# Designing a minibinder for a Cupriavidus NUDIX hydrolase

Target, a NUDIX hydrolase from Cupriavidus: MTIVKRSAGLVVMRQFGDQWCCLVLRAYRNWDFPKGQPEPGEELLQAALRETKETGLSVPELPWGEDYRETEPYSKGKVVRLYIALSRQGDVTLPVSAEFGRPEHHEFRWVPLDRAQELLPPRFWPMLGWAQAGGAGAG

Starting binder: DLDERLERAHDEGWREVEAAGYSARDNERLFIHRVIDVALIAMGNNLDRDEIRRLERRAKARALARLAQ

Here is the predicted structure of the unmutated complex.
């Protein structure tokens, strides 16, 4: 499979009581992680951090450093690279797009990882498994 | 070919939402929202944000053209 496009994002984790949740964003019927394509000259981790910062969160901790997982290729050779990040505090905001005069995302949620699987497309399900193992095996 | 699929999904969404009795003139934002929801279903909910932006731009341009008539 020829890789045509690689986007980068974060599985942003936060603990609510004893439960680990991740941040998911909805645009129309589509749920996603904070992610986007790199700008010219931008490394993938930088792109992931920039896209997450647009949700109003400060630069999150990276407990796995630069370790990552990528989706299987989909939709004509697209791949998403995801890093795991921790966010302890801070409110998520959905900034208004200058182009459309409204937020690009309609909703955000902090959802338990097993419930995130119900919302996210199947291509992200291995990433949720990795995030759960990462929380248990953080080194 | 992705571009042709996106255009077909947009057209399907537009046609279906009009057939359901909605009008871009009455409520542009709601109309476009419904068109994109149908287009996303037609594409198997397998679109990224950049493709959704493309659908939004296409639907907005078409709605503006209808308003100018």

All the structures and binding effects described here come from computation, and none from measurement.

## The binder's helices and N-terminus

What does Arg49Thr, in the binder's third helix, do to binding?

Prediction: Predicted affinity falls. Arg49 forms salt bridges with target Glu51 and Glu104, whereas the much shorter threonine only grazes target Asp32, Glu104 and His105. The variant probably gives up charge pairing without gaining enough packing in return. The starting binder remains the incumbent, the best design so far and the one on which the next variant is built.

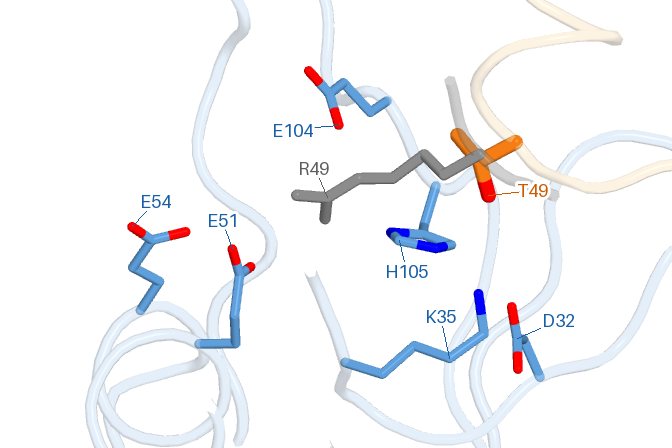
Arg49Thr near target Asp32, Glu51, Glu104 and His105, with the old side chain in gray, the new one in orange and target residues in blue. Only one of the repeated predictions is pictured each time, with dashes for its possible hydrogen bonds; only those that persist from model to model count as bonds in the text.

How does the binder respond to His33Phe, in its second helix?

Prediction: The mutation is predicted to be harmful and is dropped. His33 rests against target Tyr28 and His106. Phenylalanine keeps an aromatic ring but is larger and lacks histidine's polar nitrogens. The variant cannot be placed reliably on the target, so it is unclear which difference matters.

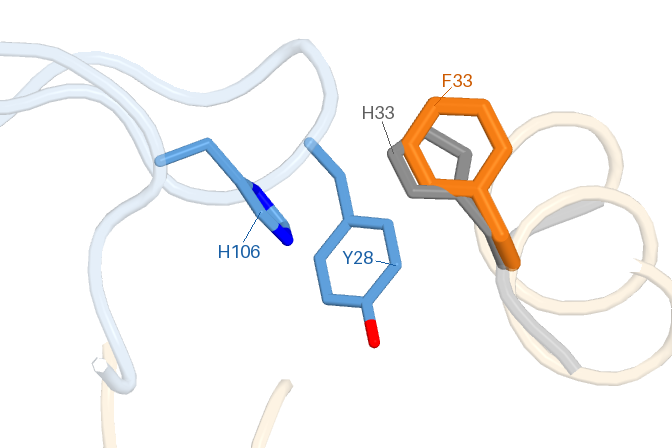
His33Phe beside target Tyr28 and His106.

What happens with Ile41Ala, further along helix 2?

Prediction: Predicted binding is essentially unchanged. Isoleucine packs against target Arg29, and alanine still reaches the same residue. The extra bulk seems to add little, and the incumbent stays as it is.

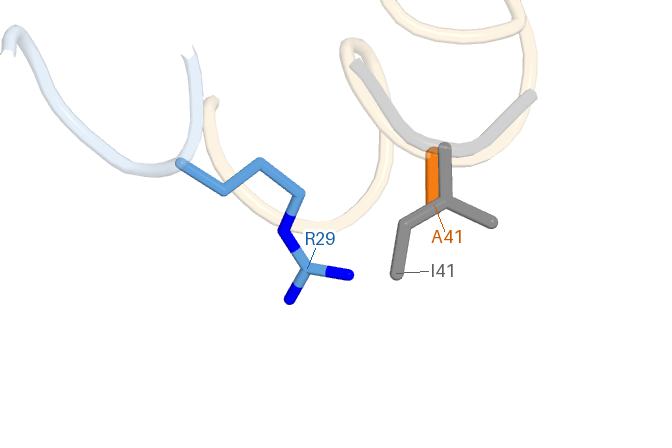
Ile41Ala next to target Arg29.

What is the effect of Asp1Ala, at the binder's N-terminus?

Prediction: It is predicted to be harmless, with no real gain, and is not carried forward. Asp1 only brushes target Lys76, and alanine makes no lasting contact. Elsewhere, binder Arg5 comes up against Lys76 and binder Asp37 loses its hydrogen bond to the backbone of target Arg29, but these and other adjustments have little net effect.

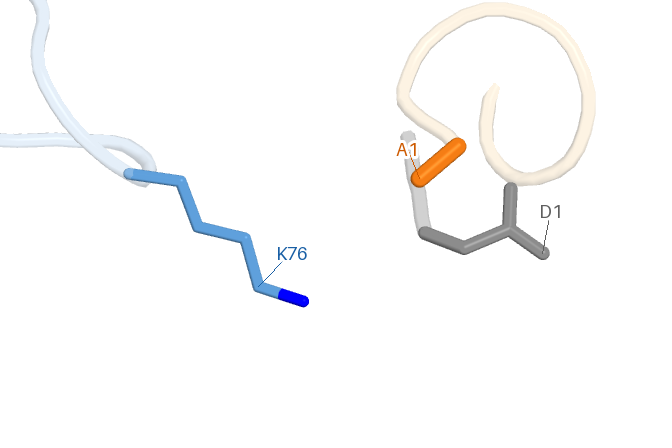
Asp1Ala with target Lys76.

How does Ile52Thr, in helix 3, fare?

Prediction: Predicted binding is reduced, so Ile52 stays. Isoleucine lies against target Tyr28 and Asn30. Threonine keeps the Tyr28 contact and hydrogen-bonds to Asn30, while losses elsewhere include the salt bridge from binder Asp50 to target Lys5. A polar group must shed water to enter an interface, and the new hydrogen bond may not repay both that cost and the loss of nonpolar surface.

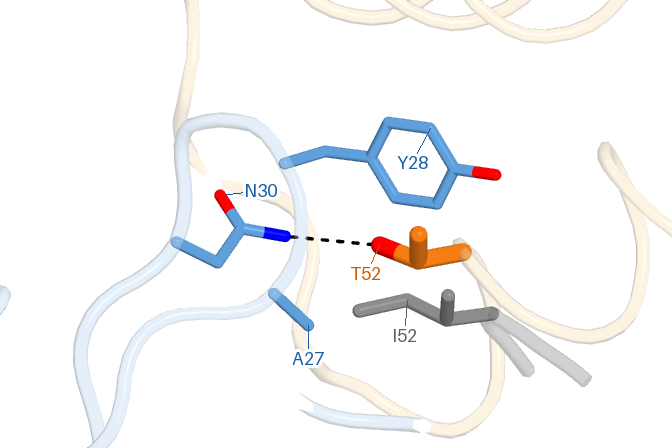
Ile52Thr among target Ala27, Tyr28 and Asn30.

## The connecting loop and the start of helix 3

What comes of Asp48Met, in the binder loop between helices 2 and 3?

Prediction: Predicted affinity falls sharply, and the incumbent stands. Asp48 forms a salt bridge with target Lys78, which uncharged methionine cannot make. That loss is a plausible cause, although the variant yields no trustworthy bound structure in which to check it.

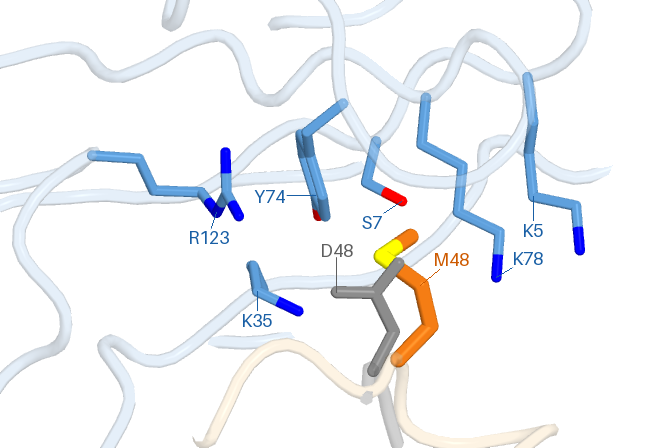
Asp48Met with target Lys5, Lys35, Tyr74, Lys78 and Arg123.

And Asp48Ala, at the same position?

Prediction: This too is predicted to be very harmful. The carboxylate that pairs with target Lys78 is again gone, and the binder's placement is again uncertain. With a small and a large nonpolar replacement both faring badly, the missing aspartate is a likelier explanation than crowding. Asp48 is retained.

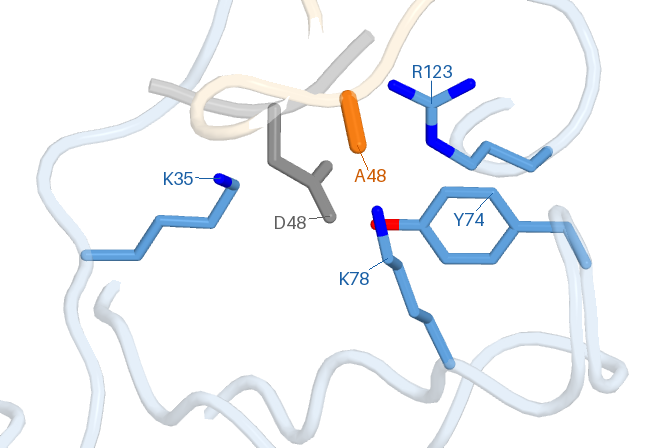
Asp48Ala with target Lys35, Tyr74, Lys78 and Arg123.

What does the charge reversal Arg53Asp do in helix 3?

Prediction: It reduces predicted binding and is set aside. Arg53 makes a salt bridge with target Glu104, and aspartate would put a negative charge near that acidic partner. Lost attraction, and perhaps repulsion, could account for the result, but the new contacts cannot be modelled with confidence.

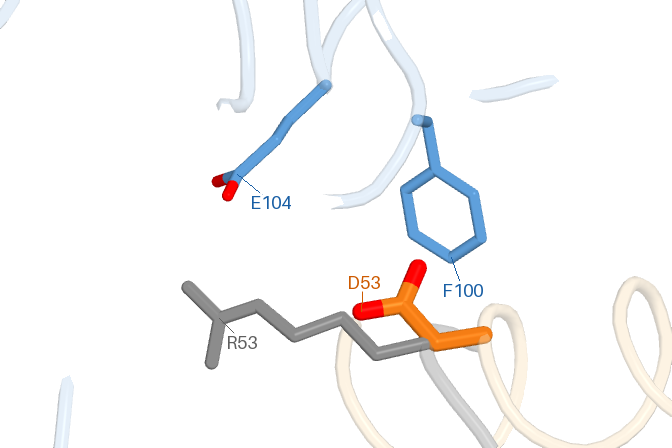
Arg53Asp near target Phe100 and Glu104.

How does Asn46Asp, back in the connecting loop, affect binding?

Prediction: Predicted affinity rises. Asn46 hydrogen-bonds to target Arg123. Aspartate, almost identical in shape, turns that contact into a salt bridge, settles against target Tyr74 and Ser75, and makes a backbone hydrogen bond with target Lys78. Binder Glu51 also gains a salt bridge with target Lys5. The benefit may come from how the whole loop sits as much as from the added charge. This variant becomes the incumbent.

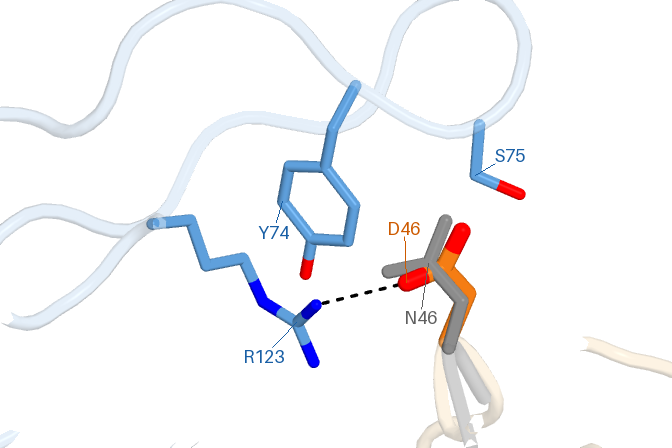
Asn46Asp beside target Tyr74, Ser75 and Arg123.

With Asp46 in place, what does Arg49Met do at the start of helix 3?

Prediction: The mutation is predicted to be helpful. Arginine's salt bridges with target Glu51 and Glu104 disappear, but methionine packs against target Ala27, Glu104 and His105, and binder Asp48 gains a hydrogen bond to target Tyr74. Set beside the earlier threonine variant, this suggests that the charge is dispensable if the replacement is long enough to pack. The incumbent now carries Asn46Asp/Arg49Met.

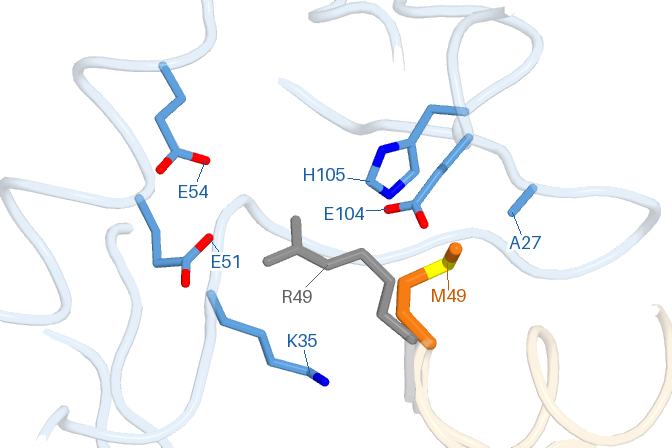
Arg49Met among target Ala27, Glu51, Glu104 and His105.

## Around target Tyr28, Phe100 and Arg123

What is the effect of Ile36Val, in the binder's helix 2?

Prediction: Predicted affinity holds about level. Valine is one carbon smaller but still leans on target Tyr28, as isoleucine does. Binder Asp37 picks up a salt bridge with target Arg29 without an evident overall benefit, and the incumbent keeps Ile36.

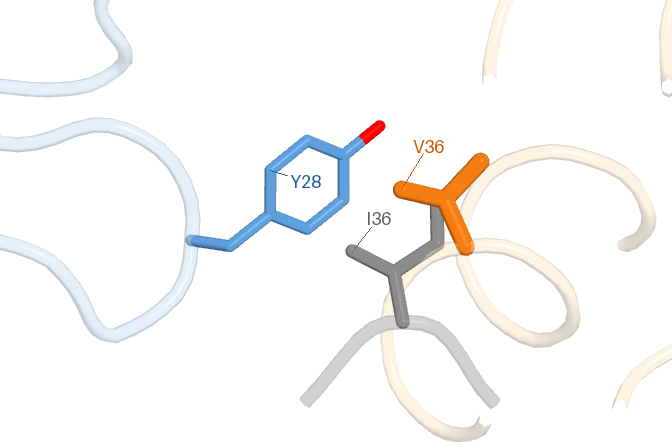
Ile36Val against target Tyr28.

How does the connecting loop respond to Asp46Trp?

Prediction: The change is predicted to be harmless but is not adopted. In the current incumbent, Asp46 rests on target Ser75, and its salt bridge with target Arg123 is no longer evident. Tryptophan only skims target Tyr74, Ser75 and Arg123. A bulky neutral residue doing about as well argues that this design does not need a negative charge here.

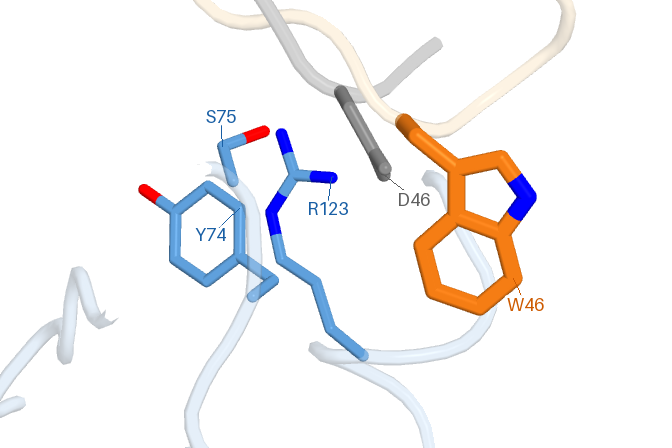
Asp46Trp near target Tyr74, Ser75 and Arg123.

What happens with Lys60Met, further along helix 3?

Prediction: Predicted binding is greatly improved. Lys60 lies against target Phe100 but holds its positive charge close to target Arg102. Methionine keeps the Phe100 contact without the charge, which probably relieves repulsion.

The binder also shifts on the target. Its His33 now packs against Arg102, its Asp37 forms a salt bridge with that arginine, and its Ile41 reaches target Tyr28 as His33 and Ile36 leave that ring. The new incumbent carries Asn46Asp/Arg49Met/Lys60Met.

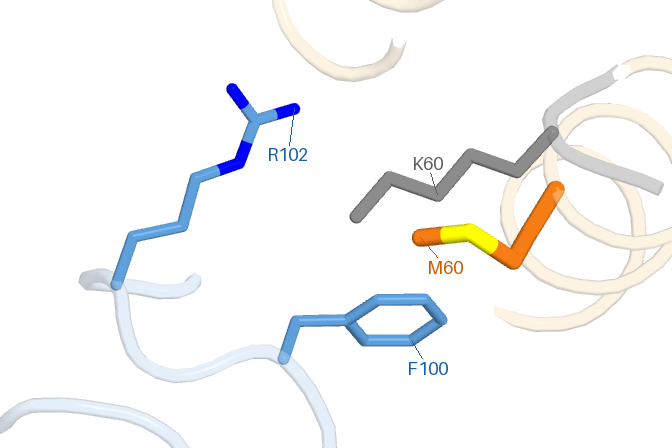
Lys60Met beside target Phe100 and Arg102.

What does Asp46Asn, which restores the original loop residue, do in this setting?

Prediction: Predicted affinity falls steeply, so Asp46 stays. In the shifted arrangement, Asp46 makes a backbone hydrogen bond with target Asn30, whereas asparagine bonds to target Arg123 again. Binder His33 and Ile36 return to target Tyr28, and the contacts of binder His33 and Asp37 with target Arg102 are lost. Asparagine may favor the earlier seating of the binder. Aspartate beats it in both comparisons, though the tryptophan result cautions against crediting charge alone.

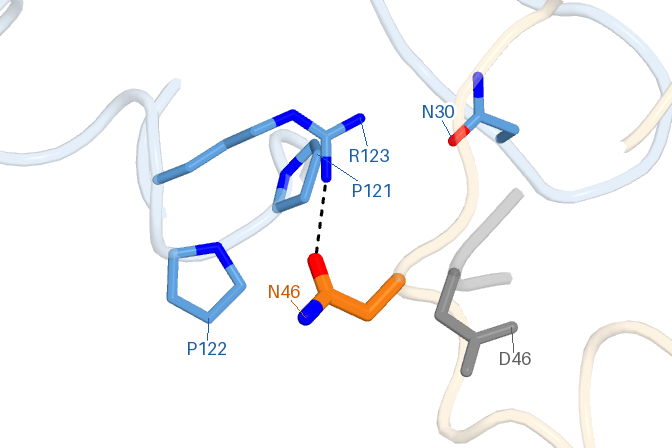
Asp46Asn with target Asn30, Pro121, Pro122 and Arg123.

How does Glu56Ile, in helix 3, fare?

Prediction: It is predicted to be very harmful and is discarded. Glu56 packs against target Tyr28 and Phe100 and also hydrogen-bonds to Tyr28. Isoleucine keeps the packing but cannot make the bond, and binder His33 and Asp37 lose their hold on target Arg102. The polar contact appears to help position the binder in a way that nonpolar packing alone does not.

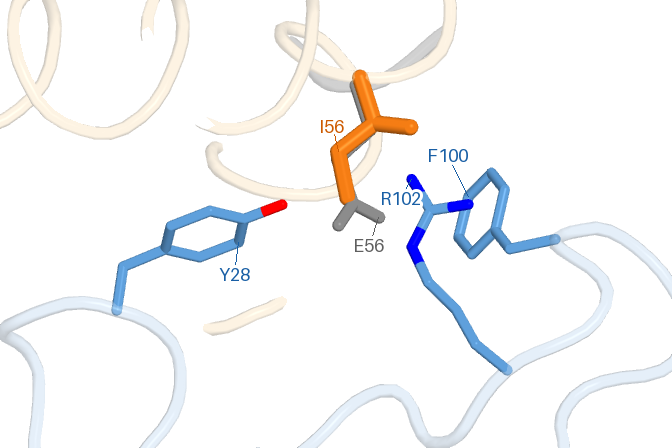
Glu56Ile among target Tyr28, Phe100 and Arg102.

What comes of putting an acid in helix 3 with Met60Glu?

Prediction: Predicted binding is about unchanged, and Met60 is kept. Glutamate rests on target Phe100 as methionine does, although binder Arg57 loses contact with that ring. Since neutral and negative side chains perform alike, the large gain from replacing lysine probably owes more to removing a positive charge near target Arg102 than to methionine itself.

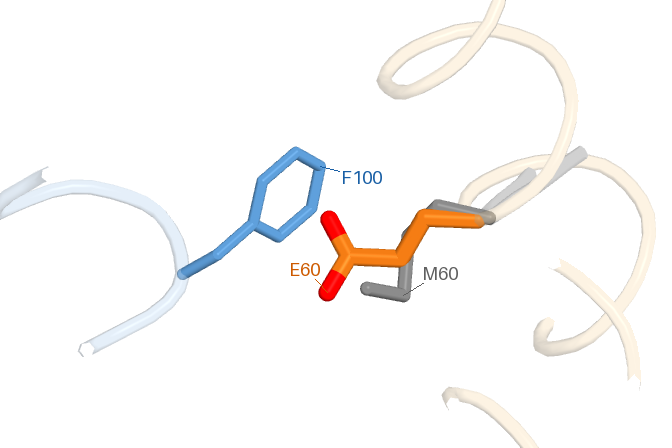
Met60Glu against target Phe100.

## Facing target Arg29 and Lys78

What does Ile41Arg do in the binder's helix 2?

Prediction: Predicted affinity falls, and the incumbent stands. Ile41 now touches target Tyr28 and Arg29 and makes a backbone hydrogen bond with the latter. Arginine still packs against target Arg29, but it brings like charges together and gives up both the Tyr28 contact and the hydrogen bond. Binder His33 and Asp37 also part from target Arg102. Repulsion is a likely cause, perhaps together with the greater length.

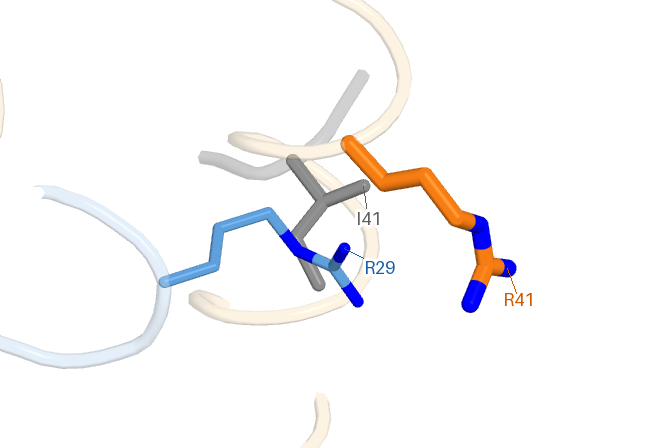
Ile41Arg next to target Arg29, with the old binder superimposed on the new pose.

And Ile41Thr, at the same position?

Prediction: This mutation is predicted to be harmless, though it does not displace the incumbent. Threonine keeps the packing against target Arg29 while losing the Tyr28 contact and the backbone hydrogen bond. Those losses alone therefore seem cheap, which fits the earlier tolerance of alanine and points to charge or size as the trouble with arginine.

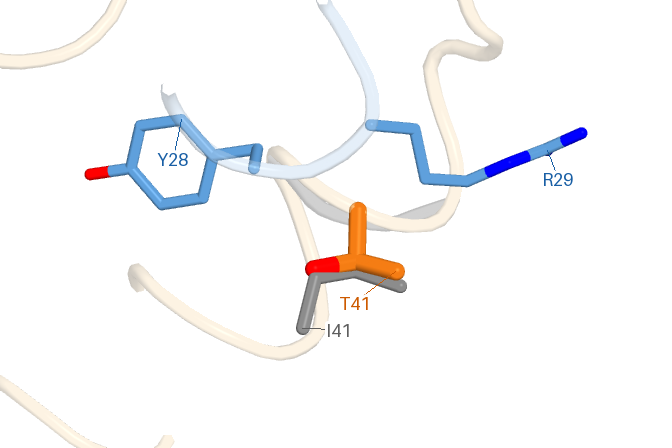
Ile41Thr beside target Tyr28 and Arg29.

What is the effect of Glu51Lys, near the start of the binder's helix 3?

Prediction: Predicted binding is greatly reduced, and the mutation is dropped. Binder Glu51 hydrogen-bonds to target Ser75 and forms a salt bridge with target Lys78. Lysine preserves the hydrogen bond but sets a positive charge beside Lys78, and binder His33 and Asp37 again lose contact with target Arg102. Turning attraction into repulsion is the most likely explanation.

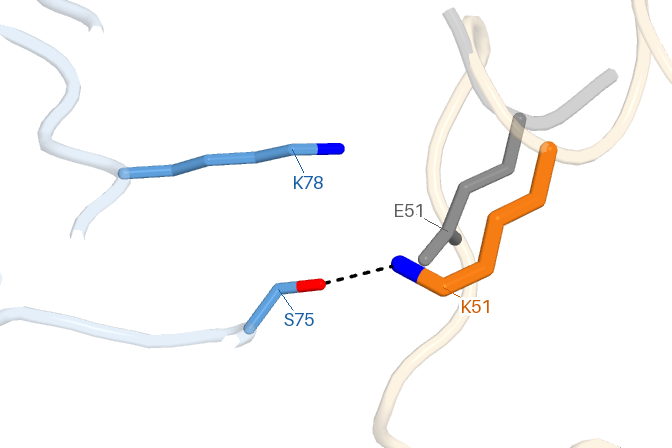
Glu51Lys near target Ser75 and Lys78.

## The interface as a whole

The best design overall carries Asn46Asp/Arg49Met/Lys60Met. Its predicted binding is greatly improved over that of the starting binder, and its interface is modelled with confidence.

Final sequence: DLDERLERAHDEGWREVEAAGYSARDNERLFIHRVIDVALIAMGNDLDMDEIRRLERRAMARALARLAQ

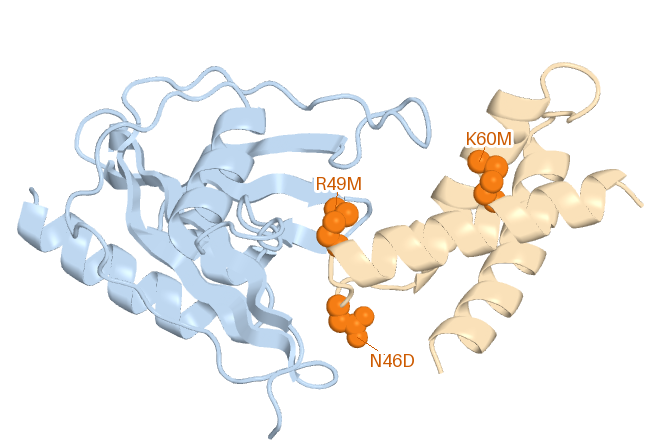
The whole final complex, with the target in pale blue, the binder in pale orange and the side chains that differ from the start as orange spheres.

What does this target want from a binder?

The predictions favor an acidic stretch where the binder's connecting loop enters helix 3. In the final model, Asp48 pairs with target Lys35 and Lys78, Asp50 with target Lys5 and Lys78, and binder Glu51 with target Lys78. Nonpolar replacements at 48 and lysine at 51 carry large predicted costs. At binder position 46, aspartate is preferred to asparagine, although tryptophan is tolerated in an earlier design.

Along helix 3, the predictions favor a side chain at 49 long enough to pack against target His105, with methionine ahead of arginine and arginine ahead of threonine. They also favor nonpolar Ile52 against target Tyr28 and Asn30, positive Arg53 opposite target Glu104, and Glu56 hydrogen-bonded to target Tyr28. Position 60 does best with a side chain that lies on target Phe100 without bringing positive charge near Arg102, and methionine and glutamate both serve.

Helix 2 is more forgiving, accepting valine at 36 and alanine or threonine at 41, though histidine is preferred to phenylalanine at 33. Across the interface, the predictions most consistently favor keeping positive charge away from binder positions 41, 51 and 60, where it faces target Arg29, Lys78 and Arg102, respectively.